Antibody Fv against a VOC family protein from Paenibacillus: stepwise replacements

Target, VOC family protein (Paenibacillus): MLVKGFNHLTINVKNLDKSLDFYTQILGLMIRHKGNKDPYLEWGTAWICLVEQENYSENIERKLGFDHIAFYIEEEYFMDAVKVLQENEVHIVRGPIQRGLGWTINFLDPDGIQLELHTSNLEERMKIWK

Starting design, heavy-chain and light-chain variable domains, each numbered sequentially: VH: QVQLVQSGAEVKKPGESVKVSCKASGYSIALGFIHWVRQAPGQGLEWMGWINASYDETQYNEKFKGRVTITADKSTSTAYMELSSLRSEDTAVYYCARQAGRRDYWGQGTTVTVSS VL: DIQMTQSPSSLSASVGDRVTITCKASQNEFGPLAWYQQKPGKAPKLLISSASTLQSGVPSRFSGSGSGTDFTLTISSLQPEDFATYFCQQRDEYTSTFGQGTKVEIK

Computed backbone of the complex, before any changes:
């Protein structure tokens, strides 16, 4: 199969207004399409869809399946992003912490979806991995 | 201890332009949106536009029909709002604001007086 | 363009009164709805985000409710420091619109 890369992520959210406040106002994502309760957001080059699902079970347990997704951030903005997360009382899972040549921070969205900001990439990490 | 500090008061004549600065300290303006809001004496709040410096994108209130230009300099963490072809009804206090979810940061306001 | 209409435009109340201010959007838009308090000569202060989320440090006597086109700010027991002008705001990244304001005055 000829796959050209990651296309988009869809996140089920309980309350779209609260999630839009988190993703756009706190994290600074751009809305590219509003839709009917299914907006398309952009974070750098990443395409993220939110879908409101009021009756879905909350993500409060660690289960087999999806754990987290990481996004690239330039190192020069990393500590400013950490400050934004802290000032908005975002639930920090771990970090800021150094991982090889890069820095990471892991945090939760309003529905318990774990996100990560990472200053490095796979190629750089493999250069120093043992 | 995020702060937005705006440039000082200005007195202008009709037809001139004004450029108000908004310097952010305690964080980079490259993260998220800076809004510009004005308030004429005794009046309500009027949204003028925003800039997202990460994308170098702006959105303006149609009321100003190309008279407003919002820019940012990421290296100095400073946003600017320029309003051209000033009229007496543009006399107002101009605010910049960082709206960041549970935290809002507002500049102290810049009084612009337009008089003949 | 979305328009935000507040009711009432002004009201008089006594300390201890329950105060209700409404905000109606001209269209059903999904986007964060905020409430602000403004005192003379000061920048607006955020009270409520996302229609019902109380800002840190804001007293619990303030509450917000509503969805779609109809939103309400309630002050359960008015205090002397609450005499101010209140604004709603639609905080959509494409556009942003404030209501015209509601002035709460001492009776």
């Amino acid at each position: 199969m000829l796959v050209k890369g990651f296309n988009h992520l869809t996140i089920n959210v309980k309350n779209l207004d609260k999630s839009l406040d988190f993703y756009t106002q706190i994290l600074g994502l751009m809305i590219r399409h509003k839709g009917n309760k299914d907006p398309y957001l952009e974070w750098g080059t990443a395409w993220i869809c939110l879908v409101e699902q009021e009756n879905y079970s909350e993500n409060i347990e660690r289960k087999l399946g999806f754990d987290h997704i990481a996004f690239y951030i330039e190192e020069e903005y990393f500590m400013d992003a950490v400050k934004v997360l802290q000032e908005n009382e975002v639930h920090i899972v771990r970090g800021p912490i150094q991982r090889g040549l890069g820095w990471t921070i892991n945090f939760l969205d309003p529905d318990g979806i774990q996100l990560e900001l990472h200053t490095s990439n796979l190629e750089e990490r493999m250069k120093i991995w043992k | 201890q995020v702060q937005l500090v705006q440039s000082g008061a200005e007195v202008k004549k009709p037809g001139e332009s004004v450029k108000v600065s908004c310097k952010a300290s305690g964080y980079s303006i490259a993260l998220g949106f800076i809004h510009w809001v004005r308030q004429a004496p005794g009046q309500g709040l009027e949204w003028m536009g925003w800039i997202n410096a990460s994308y170098d994108e702006t959105q303006y209130n149609e009321k100003f029909k190309g008279r407003v230009t919002i820019t940012a300099d990421k290296s100095t963490s400073t946003a600017y709002m320029e309003l051209s072809s000033l009229r007496s009804e543009d006399t107002a206090v101009y605010y910049c604001a960082r709206q960041a979810g549970r935290r809002d940061y507002w500049g102290q306001g810049t009084t612009v007086t337009v008089s003949s | 363009d979305i328009q935000m209409t507040q009711s009432p435009s002004s009201l008089s109340a006594s300390v201890g009164d329950r105060v209700t201010i409404t905000c109606k959007a001209s269209q059903n838009e999904f986007g964060p709805l905020a409430w602000y308090q403004q005192k003379p000569g000061k920048a607006p202060k955020l009270l409520i985000s996302s229609a019902s989320t109380l800002q840190s440090g804001v007293p619990s006597r303030f509450s917000g409710s509503g969805s779609g086109t109809d939103f309400t700010l309630t002050i359960s027991s008015l205090q002397p420091e609450d005499f101010a002008t209140y604004f709603c705001q639609q905080r959509d990244e494409y556009t942003s619109t404030f209501g015209q304001g509601t002035k709460v005055e001492i009776k």

All structures and outcomes here are computed, not measured: each effect comes from comparing how a structure prediction model scores the interfaces.

1. Step 1 tests light-chain p.Phe30Leu on the starting design, which is the first reference. It is light-chain p.Phe30Leu whose consequences for binding are reported here: binding is predicted to worsen. Phe30 sits in CDR-L1, where its ring rests against target Leu16, Leu20, Lys34 and Pro39. Leu30 is not placed with confidence, so no contact can be credited to it. A likely reason is that leucine, smaller and not aromatic, covers this mostly greasy patch less well. The reference stays as it is.

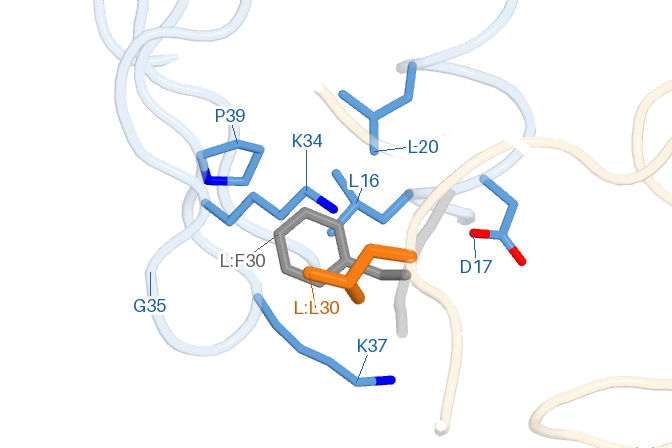
Close-up of light-chain p.Phe30Leu, with the old side chain in gray, the new one in orange and target residues Leu16, Asp17, Leu20, Lys34, Gly35, Lys37 and Pro39 in blue. Throughout, dashed lines are the polar contacts of just the one model drawn; the description keeps to bonds found in a majority of the models.

2. Step 2 tests heavy-chain p.Tyr105Arg. Predicted affinity class for heavy-chain p.Tyr105Arg: unaltered. Tyr105, in CDR-H3, hydrogen-bonds target Glu87; Arg105 forms a salt bridge with the same residue. Positive arginine suits negative Glu87, but the new bond probably only stands in for the old one. Elsewhere, light-chain Ser56 gains a hydrogen bond to target Glu89, while light-chain Tyr94 loses one to the backbone of target Ile31. The replacement is not carried forward.

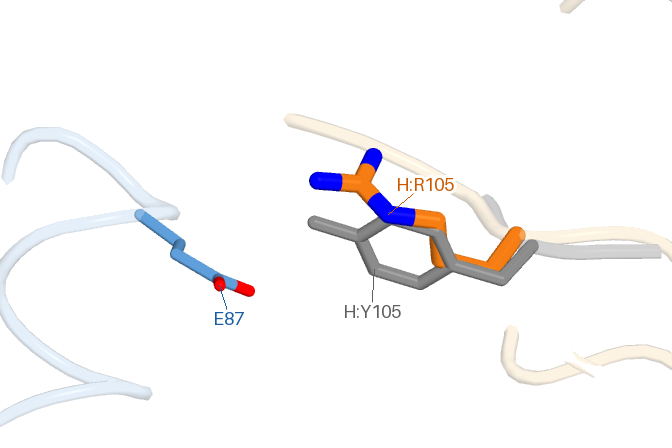
Close-up of heavy-chain p.Tyr105Arg with target residue Glu87.

3. Entry type: variant. Change: light-chain p.Pro32Asn. Predicted verdict: strongly destabilizing for binding. Pro32 belongs to CDR-L1 and lies against target Leu20 and Asp21, on a helix. Asn32 has no reliable position in the model, so both contacts go unreplaced. That shows the fit failing without showing why, and the contacts alone do not explain so large a drop. The reference keeps Pro32.

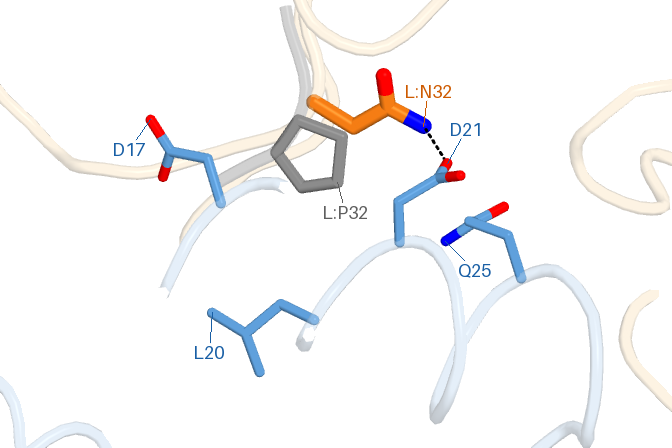
Close-up of light-chain p.Pro32Asn with target residues Asp17, Leu20, Asp21 and Gln25.

4. Step 4 returns to CDR-H3 with heavy-chain p.Tyr105His. Carrying heavy-chain p.Tyr105His, the complex with the target is predicted to be about as stable as the reference. His105 keeps the hydrogen bond to target Glu87 and also rests against it. Both side chains are polar rings, which may be why the exchange costs little. Around it, heavy-chain Arg102 trades its backbone hydrogen bond to target Asn88 for side-chain contact with that residue. The reference is unchanged.

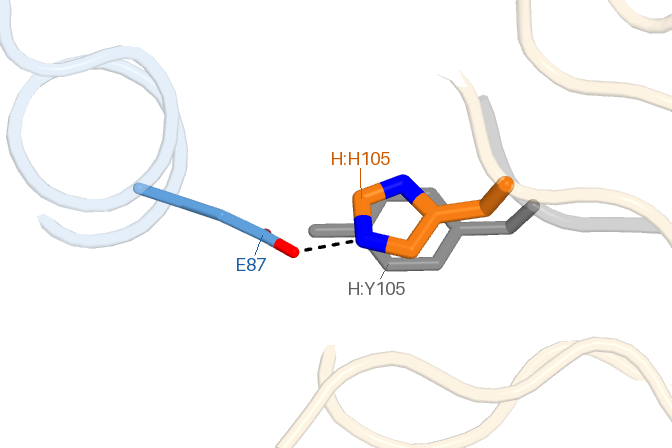
Close-up of heavy-chain p.Tyr105His with target residue Glu87.

5. Step 5 combines heavy-chain p.Leu31Asn + heavy-chain p.Gln99Leu + light-chain p.Pro32Arg. For this triple variant, binding to the target probably deteriorates, and by a wide margin. In the reference, heavy-chain Leu31 (CDR-H1) lies against target Asp80, heavy-chain Gln99 (CDR-H3) only grazes target Gln25, and light-chain Pro32 covers target Leu20 and Asp21. None of the three new side chains is confidently placed. The loss belongs to the set: position 32 has already proved sensitive to asparagine, but nothing here separates the arginine from its companions. All three are dropped.

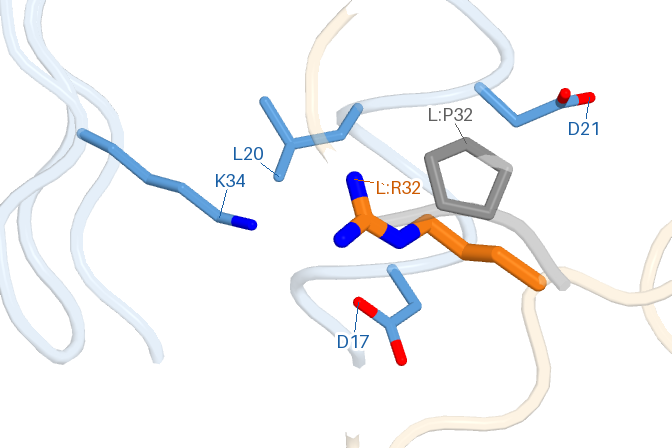
Close-up of light-chain p.Pro32Arg with target residues Asp17, Leu20, Asp21 and Lys34.

6. Step 6 combines heavy-chain p.Phe33Met + heavy-chain p.Tyr105Arg + light-chain p.Ser56Asn. It is this triple replacement whose consequences for binding are reported here: binding is predicted to worsen greatly. Phe33, in CDR-H1, rests against target Gly28 and Met30; Tyr105 hydrogen-bonds target Glu87; Ser56, in CDR-L2, is only marginally in touch with target Glu89. The model gives none of the replacements a dependable position. Since p.Tyr105Arg alone is neutral in step 2, the damage more likely comes from the other two or from the combination, which this step cannot resolve. The reference stands.

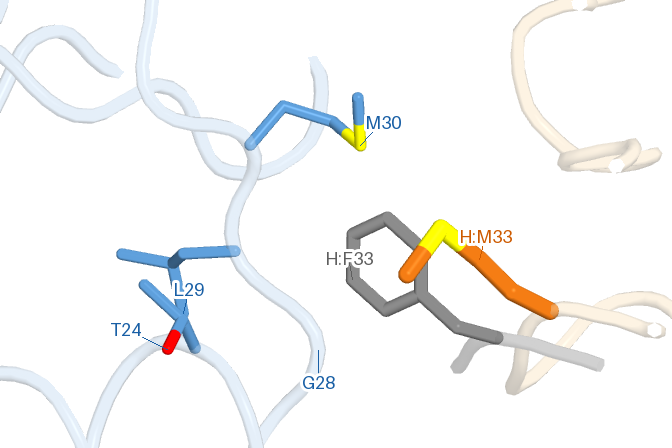
Close-up of heavy-chain p.Phe33Met with target residues Thr24, Gly28, Leu29 and Met30.

7. Step 7 tests light-chain p.Tyr94Asp. Predicted affinity class for light-chain p.Tyr94Asp: unaltered. Tyr94, in CDR-L3, hydrogen-bonds the backbone of target Ile31 and Arg32 and lies against Ile31 and Lys34. Asp94 gives all of that up for one salt bridge with Lys34. The opposite charges probably make up for the lost tyrosine contacts. Neighboring light-chain Glu93 also loses its contact with target Thr24. The replacement is not carried forward.

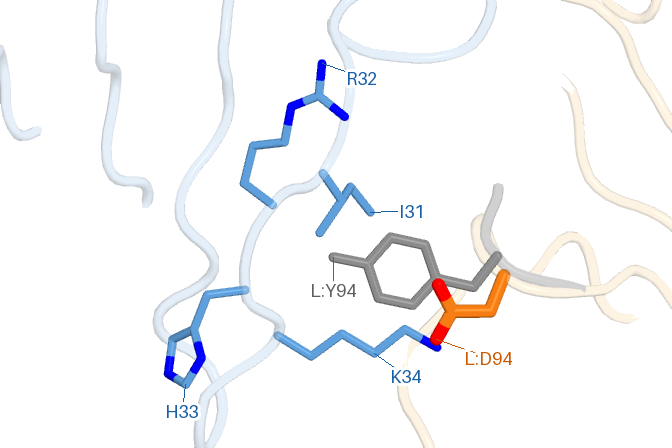
Close-up of light-chain p.Tyr94Asp with target residues Ile31, Arg32, His33 and Lys34.

8. Entry type: variant. Change: light-chain p.Glu93Pro. Predicted verdict: stabilizing for binding. Glu93, in CDR-L3, touches target Thr24 and Ile31, and Pro93 touches the same two. The gain may come from removing a negative charge that faces only uncharged neighbors. One contact appears elsewhere, a hydrogen bond from the backbone of heavy-chain Gly26 to target Lys83. Pro93 is carried forward, and the design bearing it becomes the reference.

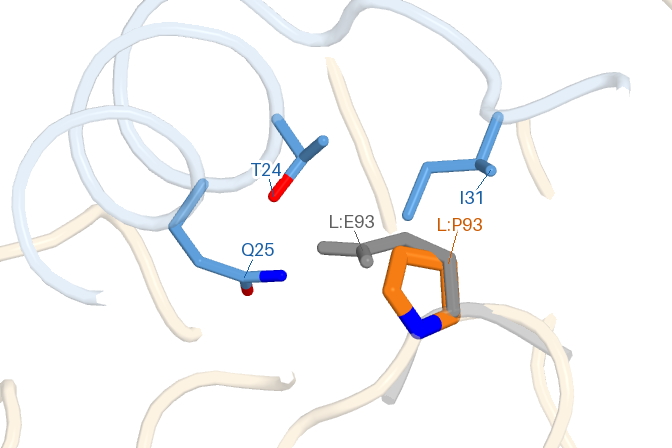
Close-up of light-chain p.Glu93Pro with target residues Thr24, Gln25 and Ile31.

9. Step 9 tests heavy-chain p.Arg103Ser on the Pro93 design. Carrying heavy-chain p.Arg103Ser, the complex with the target is predicted to be more stable than the reference. Arg103, in CDR-H3, hydrogen-bonds the backbone of target Glu87, bonds Asn88 through its own backbone and lies against both. Ser103 still hydrogen-bonds both residues with a much smaller side chain. Nearby, heavy-chain Gly101 gains a backbone-to-backbone hydrogen bond with target Gln25, while heavy-chain Asn52 loses its bond to the backbone of target Gly28. These mixed changes do not fully explain the gain. Ser103 joins Pro93 in the reference.

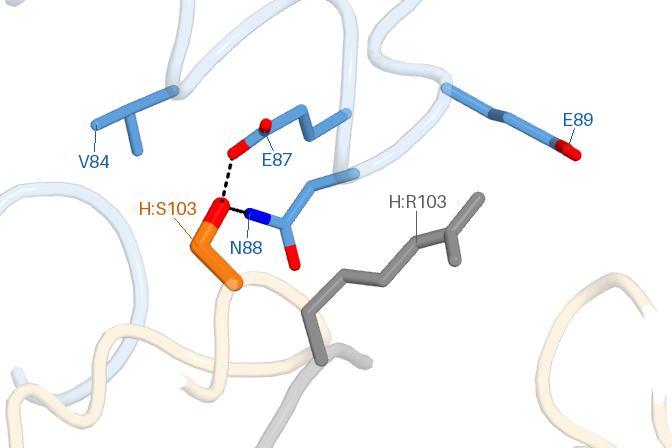
Close-up of heavy-chain p.Arg103Ser with target residues Val84, Glu87, Asn88 and Glu89.

10. Step 10 tests heavy-chain p.Gly101Ile. For the heavy-chain p.Gly101Ile variant, binding to the target probably deteriorates. Gly101, in CDR-H3, shares a backbone-to-backbone hydrogen bond with target Gln25. Ile101 loses it and rests instead against target Asp21, Phe22 and Ile26. Its neighbors suffer too: heavy-chain Ala100 loses its backbone bond to target Asn88, and Ser103 its bond to Glu87. The bulk of isoleucine probably disturbs a closely fitted loop. Gly101 stays.

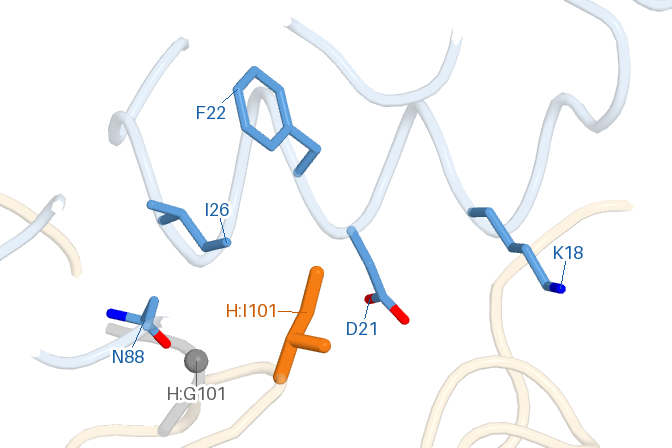
Close-up of heavy-chain p.Gly101Ile with target residues Lys18, Asp21, Phe22, Ile26 and Asn88.

11. Step 11 tests heavy-chain p.Tyr27Phe. It is heavy-chain p.Tyr27Phe whose consequences for binding are reported here: binding is predicted to hold. Tyr27, in CDR-H1, lies against target Asp80, whereas Phe27 makes only slight contact there. The two differ by a single hydroxyl, so a small effect is unsurprising. The reference keeps Tyr27.

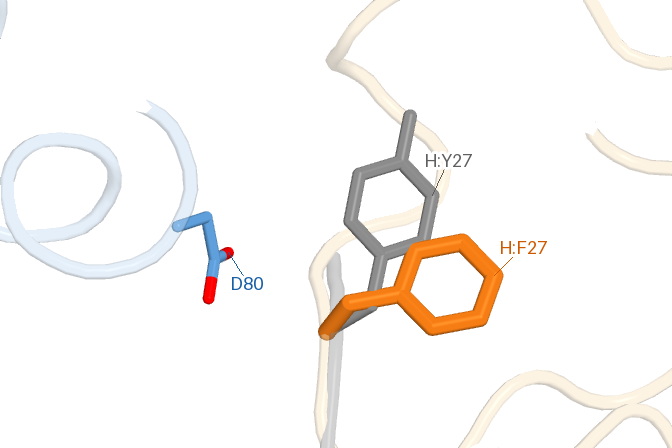
Close-up of heavy-chain p.Tyr27Phe with target residue Asp80.

12. Step 12 tests heavy-chain p.Arg102Ser. Predicted affinity class for heavy-chain p.Arg102Ser: compromised. Arg102, in CDR-H3, forms a salt bridge with target Glu89, lies against Asn88 and hydrogen-bonds Asn88 through its backbone. Ser102 keeps the backbone bond and adds another hydrogen bond to Asn88, but the salt bridge is gone. Serine is short and uncharged, so it cannot replace arginine's attraction to Glu89, which probably accounts for the loss. Arg102 stays.

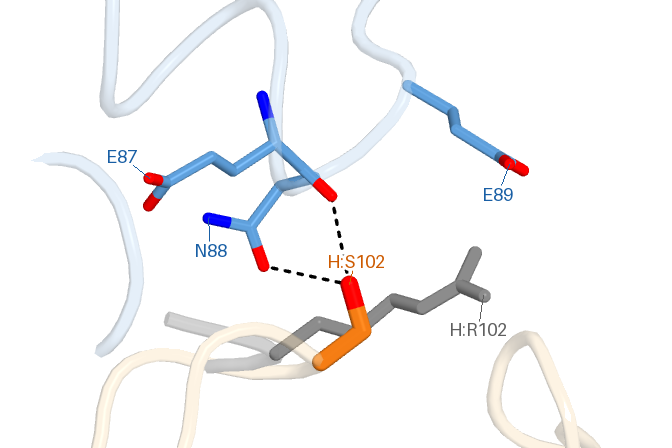
Close-up of heavy-chain p.Arg102Ser with target residues Glu87, Asn88 and Glu89.

13. Entry type: variant. Change: light-chain p.Pro32Ser + p.Pro93Gln + p.Tyr94Asp. Predicted verdict: stabilizing for binding. In CDR-L1, Pro32 lies against target Asp21 and Gln25; Ser32 hydrogen-bonds Asp21 and still touches Gln25. In CDR-L3, Pro93 touches Thr24 and Ile31, while Gln93 hydrogen-bonds the backbone of Leu29 and Ile31. Asp94 exchanges tyrosine's contacts with Ile31 and Lys34 for a salt bridge with Lys34. The added polar bonds may help, but the gain belongs to the trio; only p.Tyr94Asp has been tried alone, with a neutral result in the starting design. All three enter the reference.

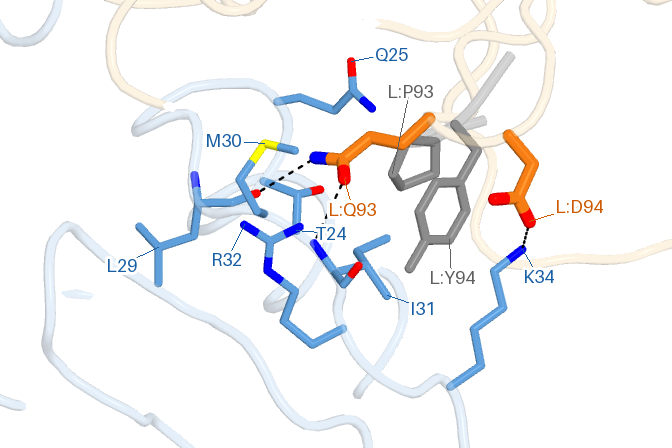
Close-up of light-chain p.Pro93Gln and p.Tyr94Asp with target residues Thr24, Gln25, Leu29, Met30, Ile31, Arg32 and Lys34.

14. Step 14 combines heavy-chain p.Phe33Leu + light-chain p.Phe30Leu + light-chain p.Asp94Leu. Carrying these three, the complex with the target is predicted to be less stable than the reference. Leu33 keeps no steady contact where Phe33 covers target Gly28 and Met30. Leu30 touches only Leu20, losing Lys34 and Pro39. Leu94 has no charge with which to hold Lys34. Less coverage and a lost salt bridge fit the result, though the three shares cannot be separated. None is kept.

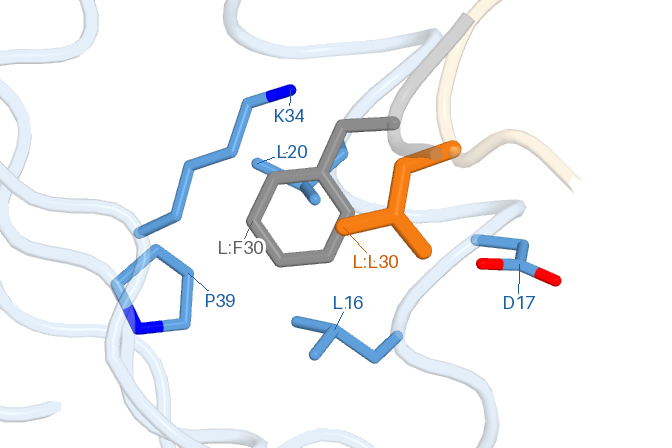
Close-up of light-chain p.Phe30Leu with target residues Leu16, Asp17, Leu20, Lys34 and Pro39.

15. Step 15 tests heavy-chain p.Ser28Gly. For the heavy-chain p.Ser28Gly variant, binding to the target probably persists unchanged. Ser28, in CDR-H1, touches target Tyr77 and hydrogen-bonds Asp80 through its backbone. Gly28, with no side chain, retains only a faint contact with Asp80. The lost contacts therefore seem to contribute little. The reference keeps Ser28.

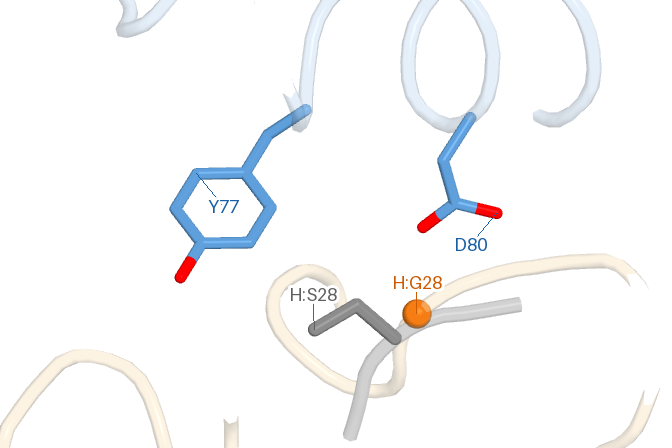
Close-up of heavy-chain p.Ser28Gly with target residues Tyr77 and Asp80.

The best design is therefore the reference set in step 13. It differs from the start by heavy-chain p.Arg103Ser and light-chain p.Pro32Ser + p.Glu93Gln + p.Tyr94Asp, and is predicted to bind far better than the start.

Final design, heavy-chain and light-chain variable domains: VH: QVQLVQSGAEVKKPGESVKVSCKASGYSIALGFIHWVRQAPGQGLEWMGWINASYDETQYNEKFKGRVTITADKSTSTAYMELSSLRSEDTAVYYCARQAGRSDYWGQGTTVTVSS VL: DIQMTQSPSSLSASVGDRVTITCKASQNEFGSLAWYQQKPGKAPKLLISSASTLQSGVPSRFSGSGSGTDFTLTISSLQPEDFATYFCQQRDQDTSTFGQGTKVEIK

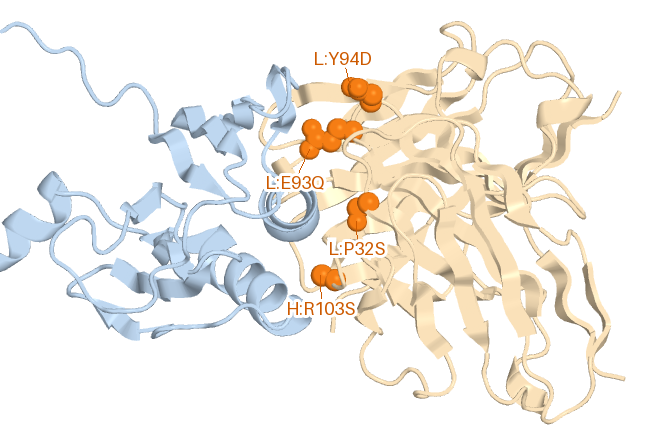
The whole final complex, with the target in pale blue, the binder in pale orange and the side chains that differ from the start as orange spheres.

What this target wants from a binder

The predictions favor an aromatic residue at light-chain 30, over target Leu20, Lys34 and Pro39: leucine is worse there alone and also features in a losing trio. Phenylalanine at heavy-chain 33, over Gly28 and Met30, looks worth keeping, but methionine and leucine fail there only in company.

In CDR-H3, they favor a long positive side chain at heavy-chain 102 to reach Glu89, glycine at 101 and small, polar serine at 103. Position 105 accepts tyrosine, arginine or histidine, each able to engage Glu87.

In CDR-L3, an uncharged residue at light-chain 93 looks better than glutamate, with proline supported alone and glutamine only within a trio. Aspartate at 94 pairs with Lys34 and matches tyrosine when tested alone. Light-chain 32 is delicate: asparagine is strongly disfavored, arginine appears in a failing trio, and serine succeeds in a winning one, so being polar is not enough to predict the result. Heavy-chain 27 and 28, at the edge near Asp80, tolerate trimming and offer little to gain from the changes tried.

The things to avoid are bulk at heavy-chain 101, loss of the charge at heavy-chain 102 and a smaller, non-aromatic side chain at light-chain 30.